A nanobody on a helical face of a TetR-family regulator

The target is a putative transcriptional regulator of the TetR family from Candidatus Accumulibacter, and the binder is a nanobody. The site poses a mixed chemical problem. Helices present small nonpolar side chains that invite greasy contacts, but glutamines, arginines and acidic residues surround them, and a short loop lies at one edge. A binder has to bury nonpolar surface without leaving nearby charges unanswered.

Target sequence: MRSGSPFYHFRSKQDLLKTAMIEGLEAGYRRLLATIAEVSDPEQRLRTMIRTHLGNLLESDCHAPMLLYESRSLDARARAEIAAVTDRYQQVWQATLDELAAAGRLRSSAPPLRLFIFGMLNWSSQWYRPDGGLSLDEIADAAAELLLA

Starting nanobody sequence: EVQLVESGGGLVQPGGSLRLSCAASGRLDDFNAVAWFRQAPGQEREFVAGINDVFDRTLYADSVRGRFTNSRDNSKNTLYLQMNSLRAEDTAVYYCAAGRRRPPYRTLKEEDFDYWGQGTLVTVSS

Computed backbone of the complex, before any changes:
Amino acid sequence: MRSGSPFYHFRSKQDLLKTAMIEGLEAGYRRLLATIAEVSDPEQRLRTMIRTHLGNLLESDCHAPMLLYESRSLDARARAEIAAVTDRYQQVWQATLDELAAAGRLRSSAPPLRLFIFGMLNWSSQWYRPDGGLSLDEIADAAAELLLA
Amino acid sequence: EVQLVESGGGLVQPGGSLRLSCAASGRLDDFNAVAWFRQAPGQEREFVAGINDVFDRTLYADSVRGRFTNSRDNSKNTLYLQMNSLRAEDTAVYYCAAGRRRPPYRTLKEEDFDYWGQGTLVTVSS
């Protein structure tokens, strides 16, 4: 919790947090696009996207949990900028789910499917250990089998 | 609502070049897809080139790949089509289109687009 800081220091902290979050989110979005480049089959694309998402979430360059915790202190303008970046990431996911539904591999791609998927994948941050018994590839494969069953 | 206005059409000799422009009244990067289509007399309108913004992909019809280059200048809200090595079969009215639906990865079809320009005529005389 911030306490008693001068107005000047408070704005500097918010600017730093916002910048770090946007840079990380943009990097994750660009990694997503790069990993699915030329992956035209929507089933294989989904599998690739799951693995990329887990990497963005769980690998060491995504270890800024103190910055994520501080996101609630950001003003509405900063939150809107962050939302714009996350929307682009989510649109790639939604378009892929729409293709799978059109191909009969999902009953529907409508809300809340994407939110359930992110909830499932993001919860892995609570139990995943790098030296545990499951690799990120194994976790991604399991998630894909659940979604495509 | 957005309006799309094409320009740059005209008469050109086979093997020549033209550059088409499509000016938008709103932000082109707010759409999930922007594209060029064309319609020759007596033919159905066909896809030429476009950008799927969801996947950040530029797509070309096989008949124009390697000869046409699609590009966009977001600061001017303008979509461009550079047409090189023009052939008689490229003669058509060229239309700019924009859509808010999420198109699939591989294709852009007429049904993906909500807004259409009035068209600009390109004639390749032979």

Residues are numbered sequentially along each chain, not by an antibody scheme. The structures are computed, and so are the binding changes, which reflect how a structure prediction model scores each variant's interface; nothing here is measured.

In the starting model, the second and third binding loops (CDR2 and CDR3) do most of the work. In CDR2, the binder's Val54 packs against the target's Gln91, and Phe55 sits on Ile36, Val92 and Ala95. In CDR3, Arg102 pairs with Asp98, hydrogen-bonds to Gln91 and lies against Gln94 and Ala95. Pro104 rests on Glu99, while Tyr105 and Arg106 reach the loop around Val39 and Ser40.

The first variant is Y105Q + R106S, in CDR3. Tyr105 packs on the target's Val39, Ser40 and Arg45, and its side chain hydrogen-bonds to the backbone of Glu38; Arg106 packs only on Ser40. My read on Y105Q + R106S is a probable gain in predicted affinity over the start, and both mutations are carried forward. Gln105 now hydrogen-bonds to Arg45 and to the backbone of Ile36, while Ser106 has little contact with Ser40. Elsewhere, the binder's Arg57 gains a hydrogen bond to the backbone of Ala37. Perhaps shortening Arg106 costs little because it had so few contacts, but the two effects cannot be separated.

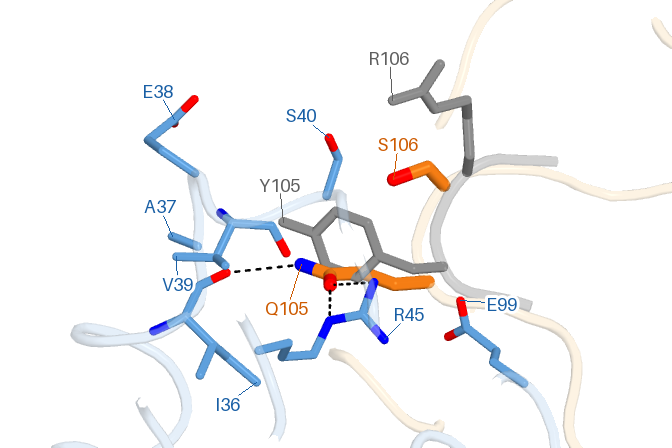
Y105Q + R106S beside the target's Ile36, Glu38, Val39, Ser40 and Arg45, with old side chains in gray, new ones in orange and target residues in blue. Each close-up shows one of several predicted models, with close polar atoms joined by dashes; the text goes by what most predictions agree on, which may be fewer bonds.

The next variant, V54I + P104S + Q105F, spans both loops. Val54 packs on the target's Gln91 and Val92, Pro104 on Glu99, and Gln105 makes the polar contacts just described. Flag on V54I + P104S + Q105F: a possible affinity gain is predicted against the best design so far, and all three mutations are kept. Ile54 and Ser104 touch the same residues as their predecessors, whereas Phe105 packs on Val39, Ser40 and Arg45. A likely contributor is the nonpolar ring of Phe105 meeting Val39, though the mutations were not tested apart.

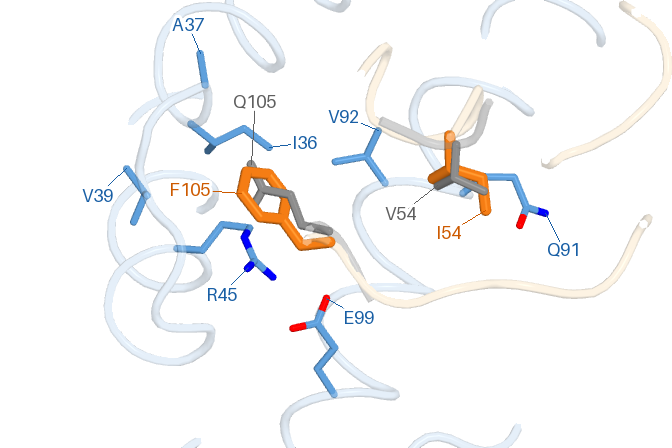
V54I and Q105F near the target's Gln91, Val92, Val39 and Arg45.

I54V + F105Y trims a side chain in CDR2 and adds a hydroxyl in CDR3. Ile54 packs on the target's Gln91 and Val92; Phe105 covers Val39, Ser40 and Arg45. Against the best design so far, I54V + F105Y is predicted to be weaker, so neither mutation is kept. Val54 retains only Gln91. Tyr105 gains hydrogen bonds to the backbone of Ile36 and Glu38 but gives up Val39, and Arg57 loses its bond to Ala37. The smaller Val54 probably buries less nonpolar surface, but the pair does not show which mutation matters more.

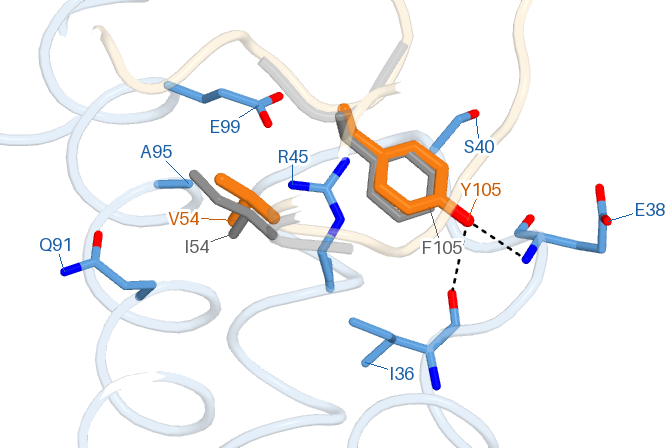
I54V and F105Y near the target's Gln91, Ile36, Glu38, Ser40 and Arg45.

F55M + F105Y alters both phenylalanines. Phe55 lies on the target's Ile36, Val92 and Ala95, and Phe105 on Val39, Ser40 and Arg45. My read on F55M + F105Y is a probable large loss in predicted affinity, and the best design stands. The model no longer places this complex with confidence, so its contacts cannot be read. One possible reason is that flexible methionine is a poor substitute for the flat ring of Phe55.

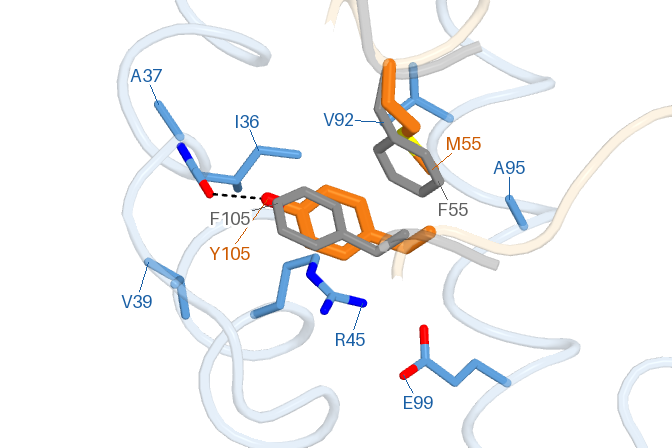
F55M and F105Y near the target's Ile36, Val92, Ala95, Val39 and Arg45.

I54V + F55Y changes two neighbors in CDR2. Ile54 packs on the target's Gln91 and Val92, and Phe55 on Ile36, Val92 and Ala95. Flag on I54V + F55Y: a possible large affinity loss is predicted against the best design so far, and neither mutation is retained. Val54 gives up Val92, yet Tyr55 keeps all the packing of Phe55 and adds hydrogen bonds to Thr96 and Glu99. These contacts do not explain so large a drop. The case is a reminder that extra hydrogen bonds in a model need not mean a better predicted interface.

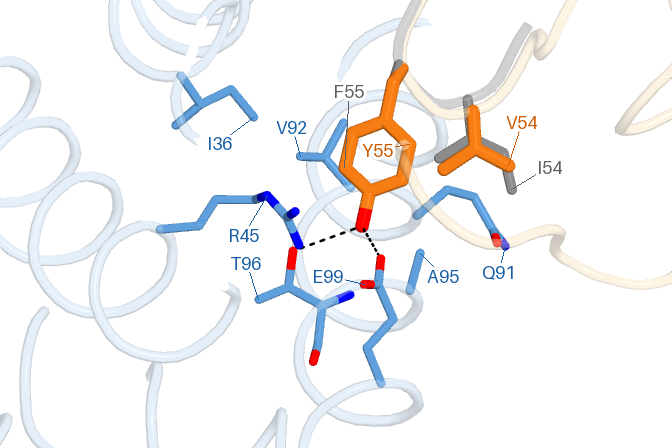
I54V and F55Y near the target's Gln91, Val92, Ala95, Thr96 and Glu99.

P103R + F55Y pairs tyrosine at position 55 with a new arginine in CDR3. Phe55 has the nonpolar contacts already described, while Pro103 only grazes the target's Ala95. Against the best design so far, P103R + F55Y is predicted to be much weaker, and it is set aside. No reliable placement emerges, so the new contacts remain unknown. A long, charged arginine may suit the surroundings of Ala95 poorly, but Tyr55 could equally be responsible.

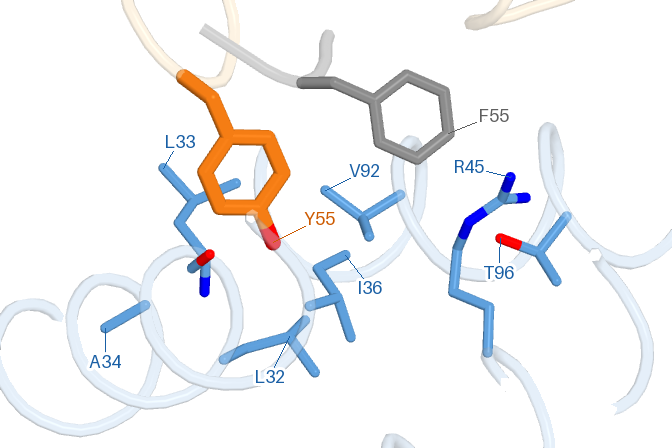
F55Y laid onto the earlier design's pose, near the target's Ile36, Val92 and Thr96.

D56F + R102L + S106I puts nonpolar side chains at three positions. Asp56 lies at the fringe of the target's Arg30 and Leu33, and Ser106 at the fringe of Ser40. Arg102 is far more engaged, with a salt bridge to Asp98, a hydrogen bond to Gln91 and packing on Gln94 and Ala95. My read on D56F + R102L + S106I is a probable large loss in predicted affinity; the best design is unchanged. The predicted pose is too uncertain to interpret. Leucine cannot form a salt bridge with Asp98, which may contribute, though the other two changes are not excluded.

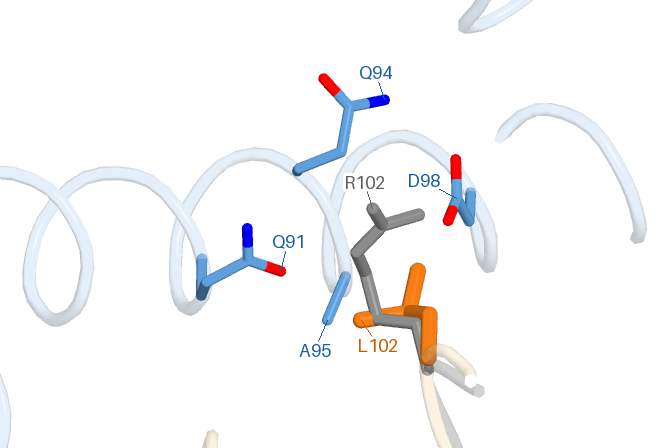
R102L laid onto the earlier design's pose, near the target's Gln91, Gln94, Ala95 and Asp98.

D53L + S104P acts on the edge of CDR2 and on CDR3, where it restores the original proline. Asp53 is only marginally near the target's Tyr29, and Ser104 packs on Glu99. Flag on D53L + S104P: a possible affinity gain is predicted against the best design so far, and both mutations are adopted. Leu53 lies loosely by Tyr29 and Arg88, and Pro104 still packs on Glu99. The backbone of Ile54 gains a hydrogen bond to Tyr29, while Arg102 loses its bond to Gln91 but keeps Asp98. Removing the charge of Asp53 may suit the edge near Tyr29, but the pair leaves each share unsettled.

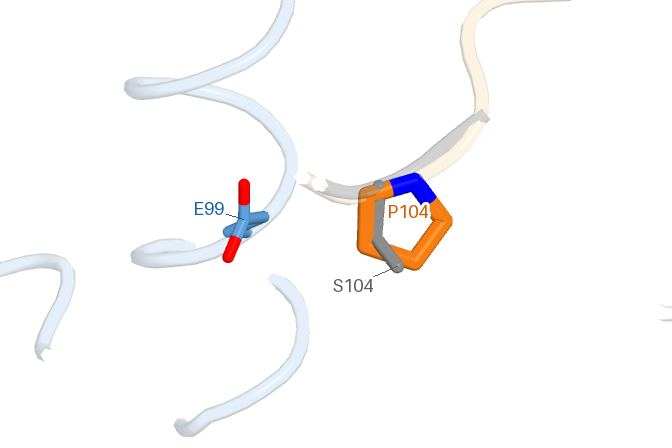
S104P beside the target's Glu99.

P104S + F105Y changes adjacent CDR3 residues. Pro104 packs on the target's Glu99, and Phe105 on Val39, Ser40 and Arg45. Against the best design so far, P104S + F105Y is predicted to be weaker, and the best design keeps Pro104 and Phe105. Ser104 still meets Glu99. Tyr105 bonds to the backbone of Ile36 and Glu38 but leaves Val39, and Arg57 loses its hydrogen bond to Ala37. The polar hydroxyl of Tyr105 may trade nonpolar contact for hydrogen bonding without a net benefit, although Ser104 may share the blame.

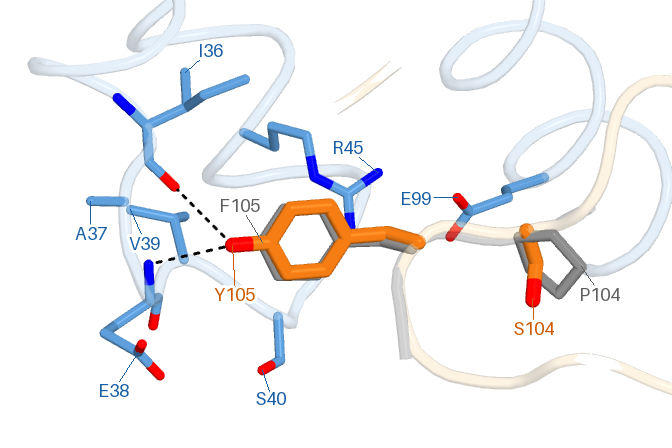
P104S and F105Y near the target's Glu99, Ile36, Glu38, Ser40 and Arg45.

I54Q + F105W + S106D touches three positions. Ile54 packs on the target's Gln91, Val92 and Ala95, Phe105 has its usual place on Val39, Ser40 and Arg45, and Ser106 sits loosely by Ser40. My read on I54Q + F105W + S106D is a probable large loss in predicted affinity, and none of it is carried forward. The model gives no dependable view of the new side chains. Polar glutamine is plausibly a poor match for Val92 and Ala95, but the larger Trp105 and charged Asp106 confound the comparison.

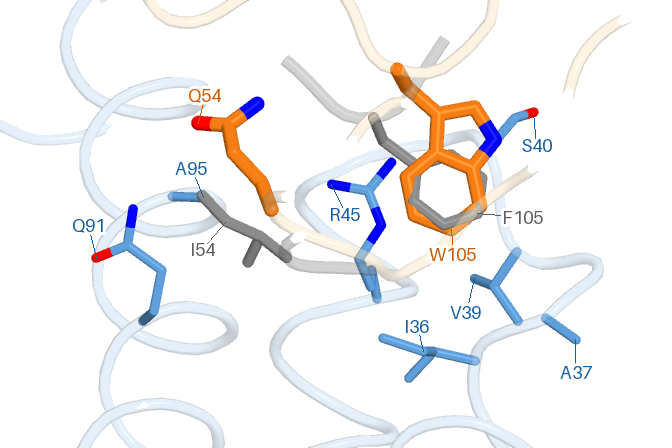
I54Q and F105W near the target's Gln91, Ala95, Val39, Ser40 and Arg45.

R57N + F105Y brings tyrosine back at 105 and shortens a CDR2 arginine. Arg57 hydrogen-bonds to the backbone of the target's Ala37; Phe105 packs on Val39, Ser40 and Arg45. Flag on R57N + F105Y: a possible no-op for predicted affinity, with the best design left as it is. Asn57 has no steady contact. Tyr105 bonds to the backbone of Glu38 while keeping Ser40 and Arg45, Phe55 now also packs on Arg45, and Ile54 loses its backbone bond to Tyr29. Gains and losses may roughly cancel, which suggests that the Arg57 contact is not indispensable.

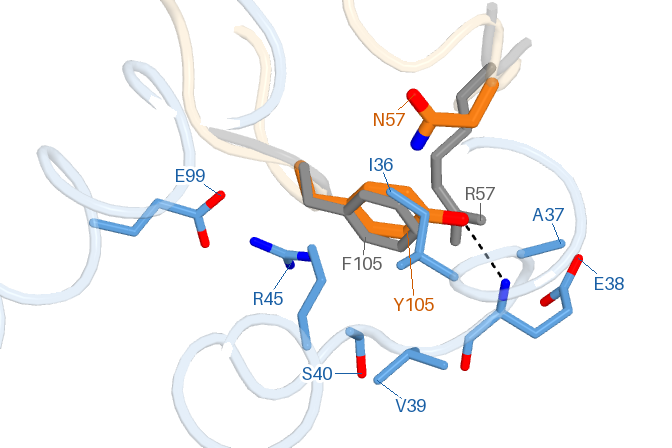
R57N and F105Y near the target's Ala37, Glu38, Ser40 and Arg45.

F31L + F55W joins a mutation in the first loop, CDR1, to one in CDR2. Phe31 contributes a backbone hydrogen bond to the target's Arg88, and Phe55 packs on Ile36, Val92 and Ala95. Against the best design so far, F31L + F55W is predicted to be much weaker, and both phenylalanines stay. The complex has no trustworthy pose. Tryptophan is aromatic but larger than phenylalanine, so it may be too bulky for this spot; the part played by Leu31 is unresolved.

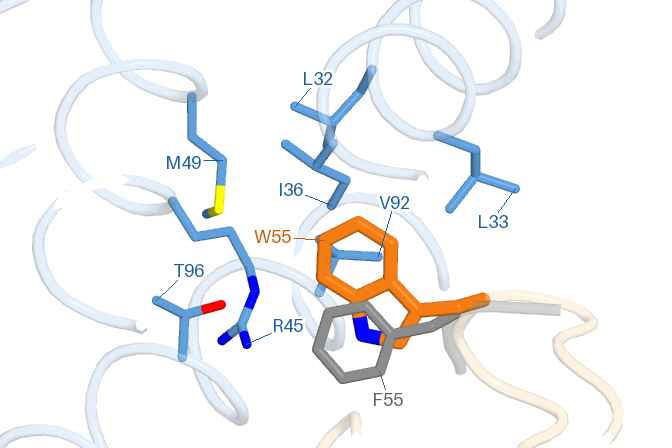
F55W laid onto the earlier design's pose, near the target's Ile36, Val92 and Thr96.

I54E + R57L + F105W changes charge in CDR2 and size in CDR3. Ile54 packs on the target's Gln91, Val92 and Ala95, Arg57 bonds to the backbone of Ala37, and Phe105 packs on Val39, Ser40 and Arg45. My read on I54E + R57L + F105W is a probable large loss in predicted affinity, so the best design persists. The placement is again unclear. A negative charge at 54 would be ill suited to Val92 and Ala95, a plausible factor among three untested separately.

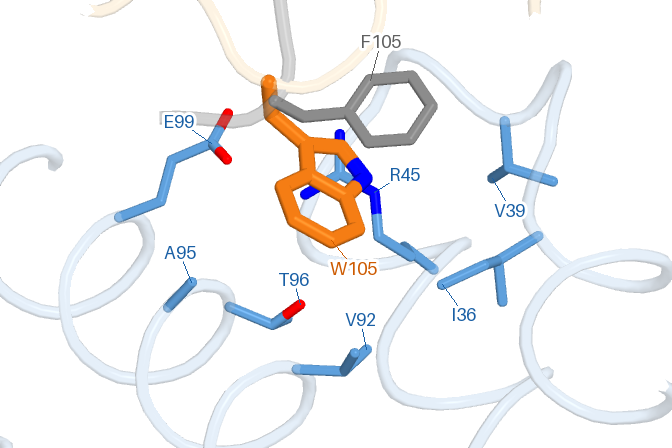
F105W near the target's Val39, Arg45 and Ile36.

F55N + F105V shrinks both aromatic contacts. Phe55 covers the target's Ile36, Val92 and Ala95, and Phe105 covers Val39, Ser40 and Arg45. Flag on F55N + F105V: a possible large affinity loss is predicted against the best design so far, and neither mutation is accepted. The model cannot settle the binding pose. Small, polar Asn55 probably cannot replace the nonpolar surface of phenylalanine, while the smaller Val105 may add to the loss.

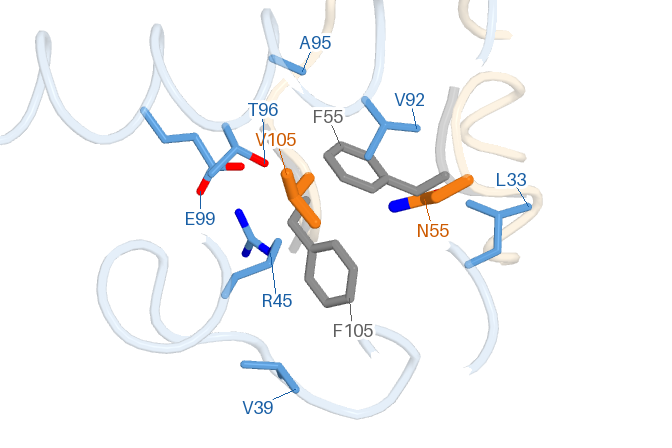
F55N and F105V laid onto the earlier design's pose, near the target's Val92, Ala95, Val39 and Arg45.

I54L + P104Y + F105K substitutes one CDR2 and two CDR3 residues. Ile54 packs on the target's Gln91, Val92 and Ala95, Pro104 on Glu99, and Phe105 on Val39, Ser40 and Arg45. Against the best design so far, I54L + P104Y + F105K is predicted to be much weaker, and all three original residues remain. No new contact can be assigned with confidence. Lys105 would bring positive charge toward the target's Arg45, a possible source of repulsion, but leucine and tyrosine may matter too.

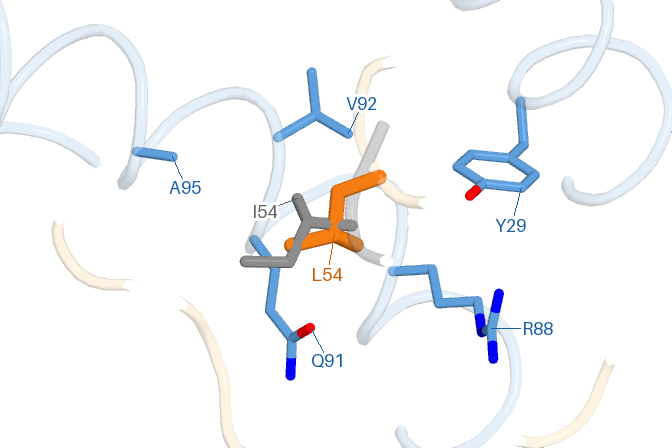
I54L near the target's Tyr29, Gln91, Val92 and Ala95.

F31S + L53G + R102G removes side-chain bulk from all three loops. Phe31 makes its backbone bond to the target's Arg88, Leu53 lies loosely by Tyr29 and Arg88, and Arg102 packs on Gln94 and Ala95 while pairing with Asp98. My read on F31S + L53G + R102G is a probable large loss in predicted affinity, and the best design does not change. The resulting pose is unreliable. Glycine cannot supply the positive charge that meets Asp98, one likely reason among several changes.

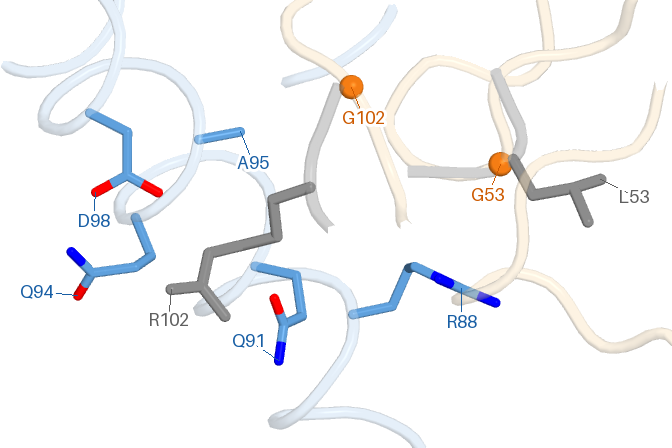
L53G and R102G laid onto the earlier design's pose, near the target's Arg88, Gln94, Ala95 and Asp98.

I54V + R102Y tests a smaller side chain in CDR2 and an uncharged aromatic one in CDR3. Ile54 packs on the target's Gln91, Val92 and Ala95; Arg102 packs on Gln94 and Ala95 and forms the salt bridge with Asp98. Flag on I54V + R102Y: a possible large affinity loss is predicted against the best design so far, and neither mutation is kept. Val54 gives up Ala95. Tyr102 packs on Gln91, Gln94 and Ala95 but has no salt bridge, and the Glu99 contacts of Pro104 and Phe105 vanish. Loss of the positive charge at 102 is a likely contributor, though Val54 may also weaken the interface.

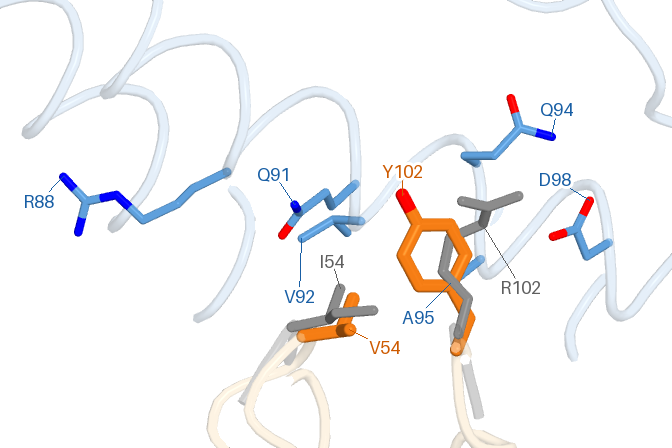
I54V and R102Y near the target's Gln91, Val92, Ala95 and Asp98.

The overall best is therefore the design with D53L + V54I + Y105F + R106S relative to the start, and with the original Pro104. It is predicted to bind much more strongly than the starting nanobody, and its modelled interface is confident.

Final nanobody sequence: EVQLVESGGGLVQPGGSLRLSCAASGRLDDFNAVAWFRQAPGQEREFVAGINLIFDRTLYADSVRGRFTNSRDNSKNTLYLQMNSLRAEDTAVYYCAAGRRRPPFSTLKEEDFDYWGQGTLVTVSS

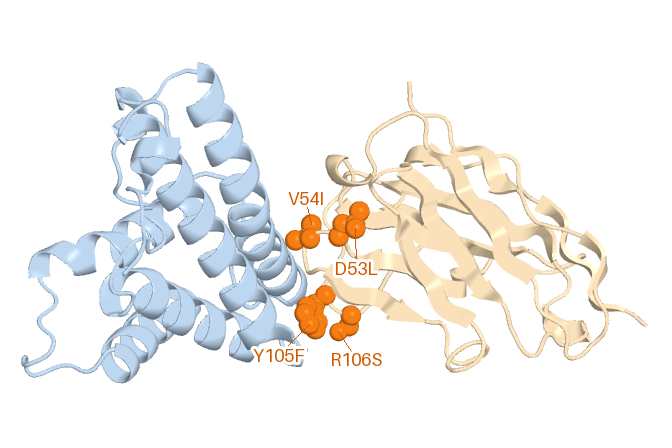
The whole final complex, with the target in pale blue, the binder in pale orange and the side chains that differ from the start as orange spheres.

What this target wants, as far as the predictions show, is a nonpolar center with charge placed at its rim. Phenylalanine at 55 is favored on Ile36, Val92 and Ala95: methionine, tyrosine, tryptophan and asparagine all coincide with large predicted losses, though always beside another mutation. Isoleucine at 54 is favored near Gln91, Val92 and Ala95; valine, leucine and polar or charged replacements appear only in weaker variants, again never alone. Arginine at 102 is favored opposite Asp98, and every variant that removes its charge falls sharply.

At 105, the predictions favor phenylalanine against Val39 and Arg45. Tyrosine may be tolerable, since one pair containing it ranks about the same, while tryptophan, valine and lysine appear only in much weaker combinations. Proline at 104 works against Glu99, but serine also appears in an improved design, so that preference is modest. Leucine at 53 and serine at 106 belong to the best design without proven individual credit, and Arg57 looks replaceable in at least one setting. In CDR1, the backbones of Asp29 and Phe31 and the side chain of Asn32 hydrogen-bond to Arg88, so changes at 31 deserve caution. Overall, the predictions advise against polar or charged groups at 54 and 55, loss of positive charge at 102, and trust in added hydrogen bonds alone.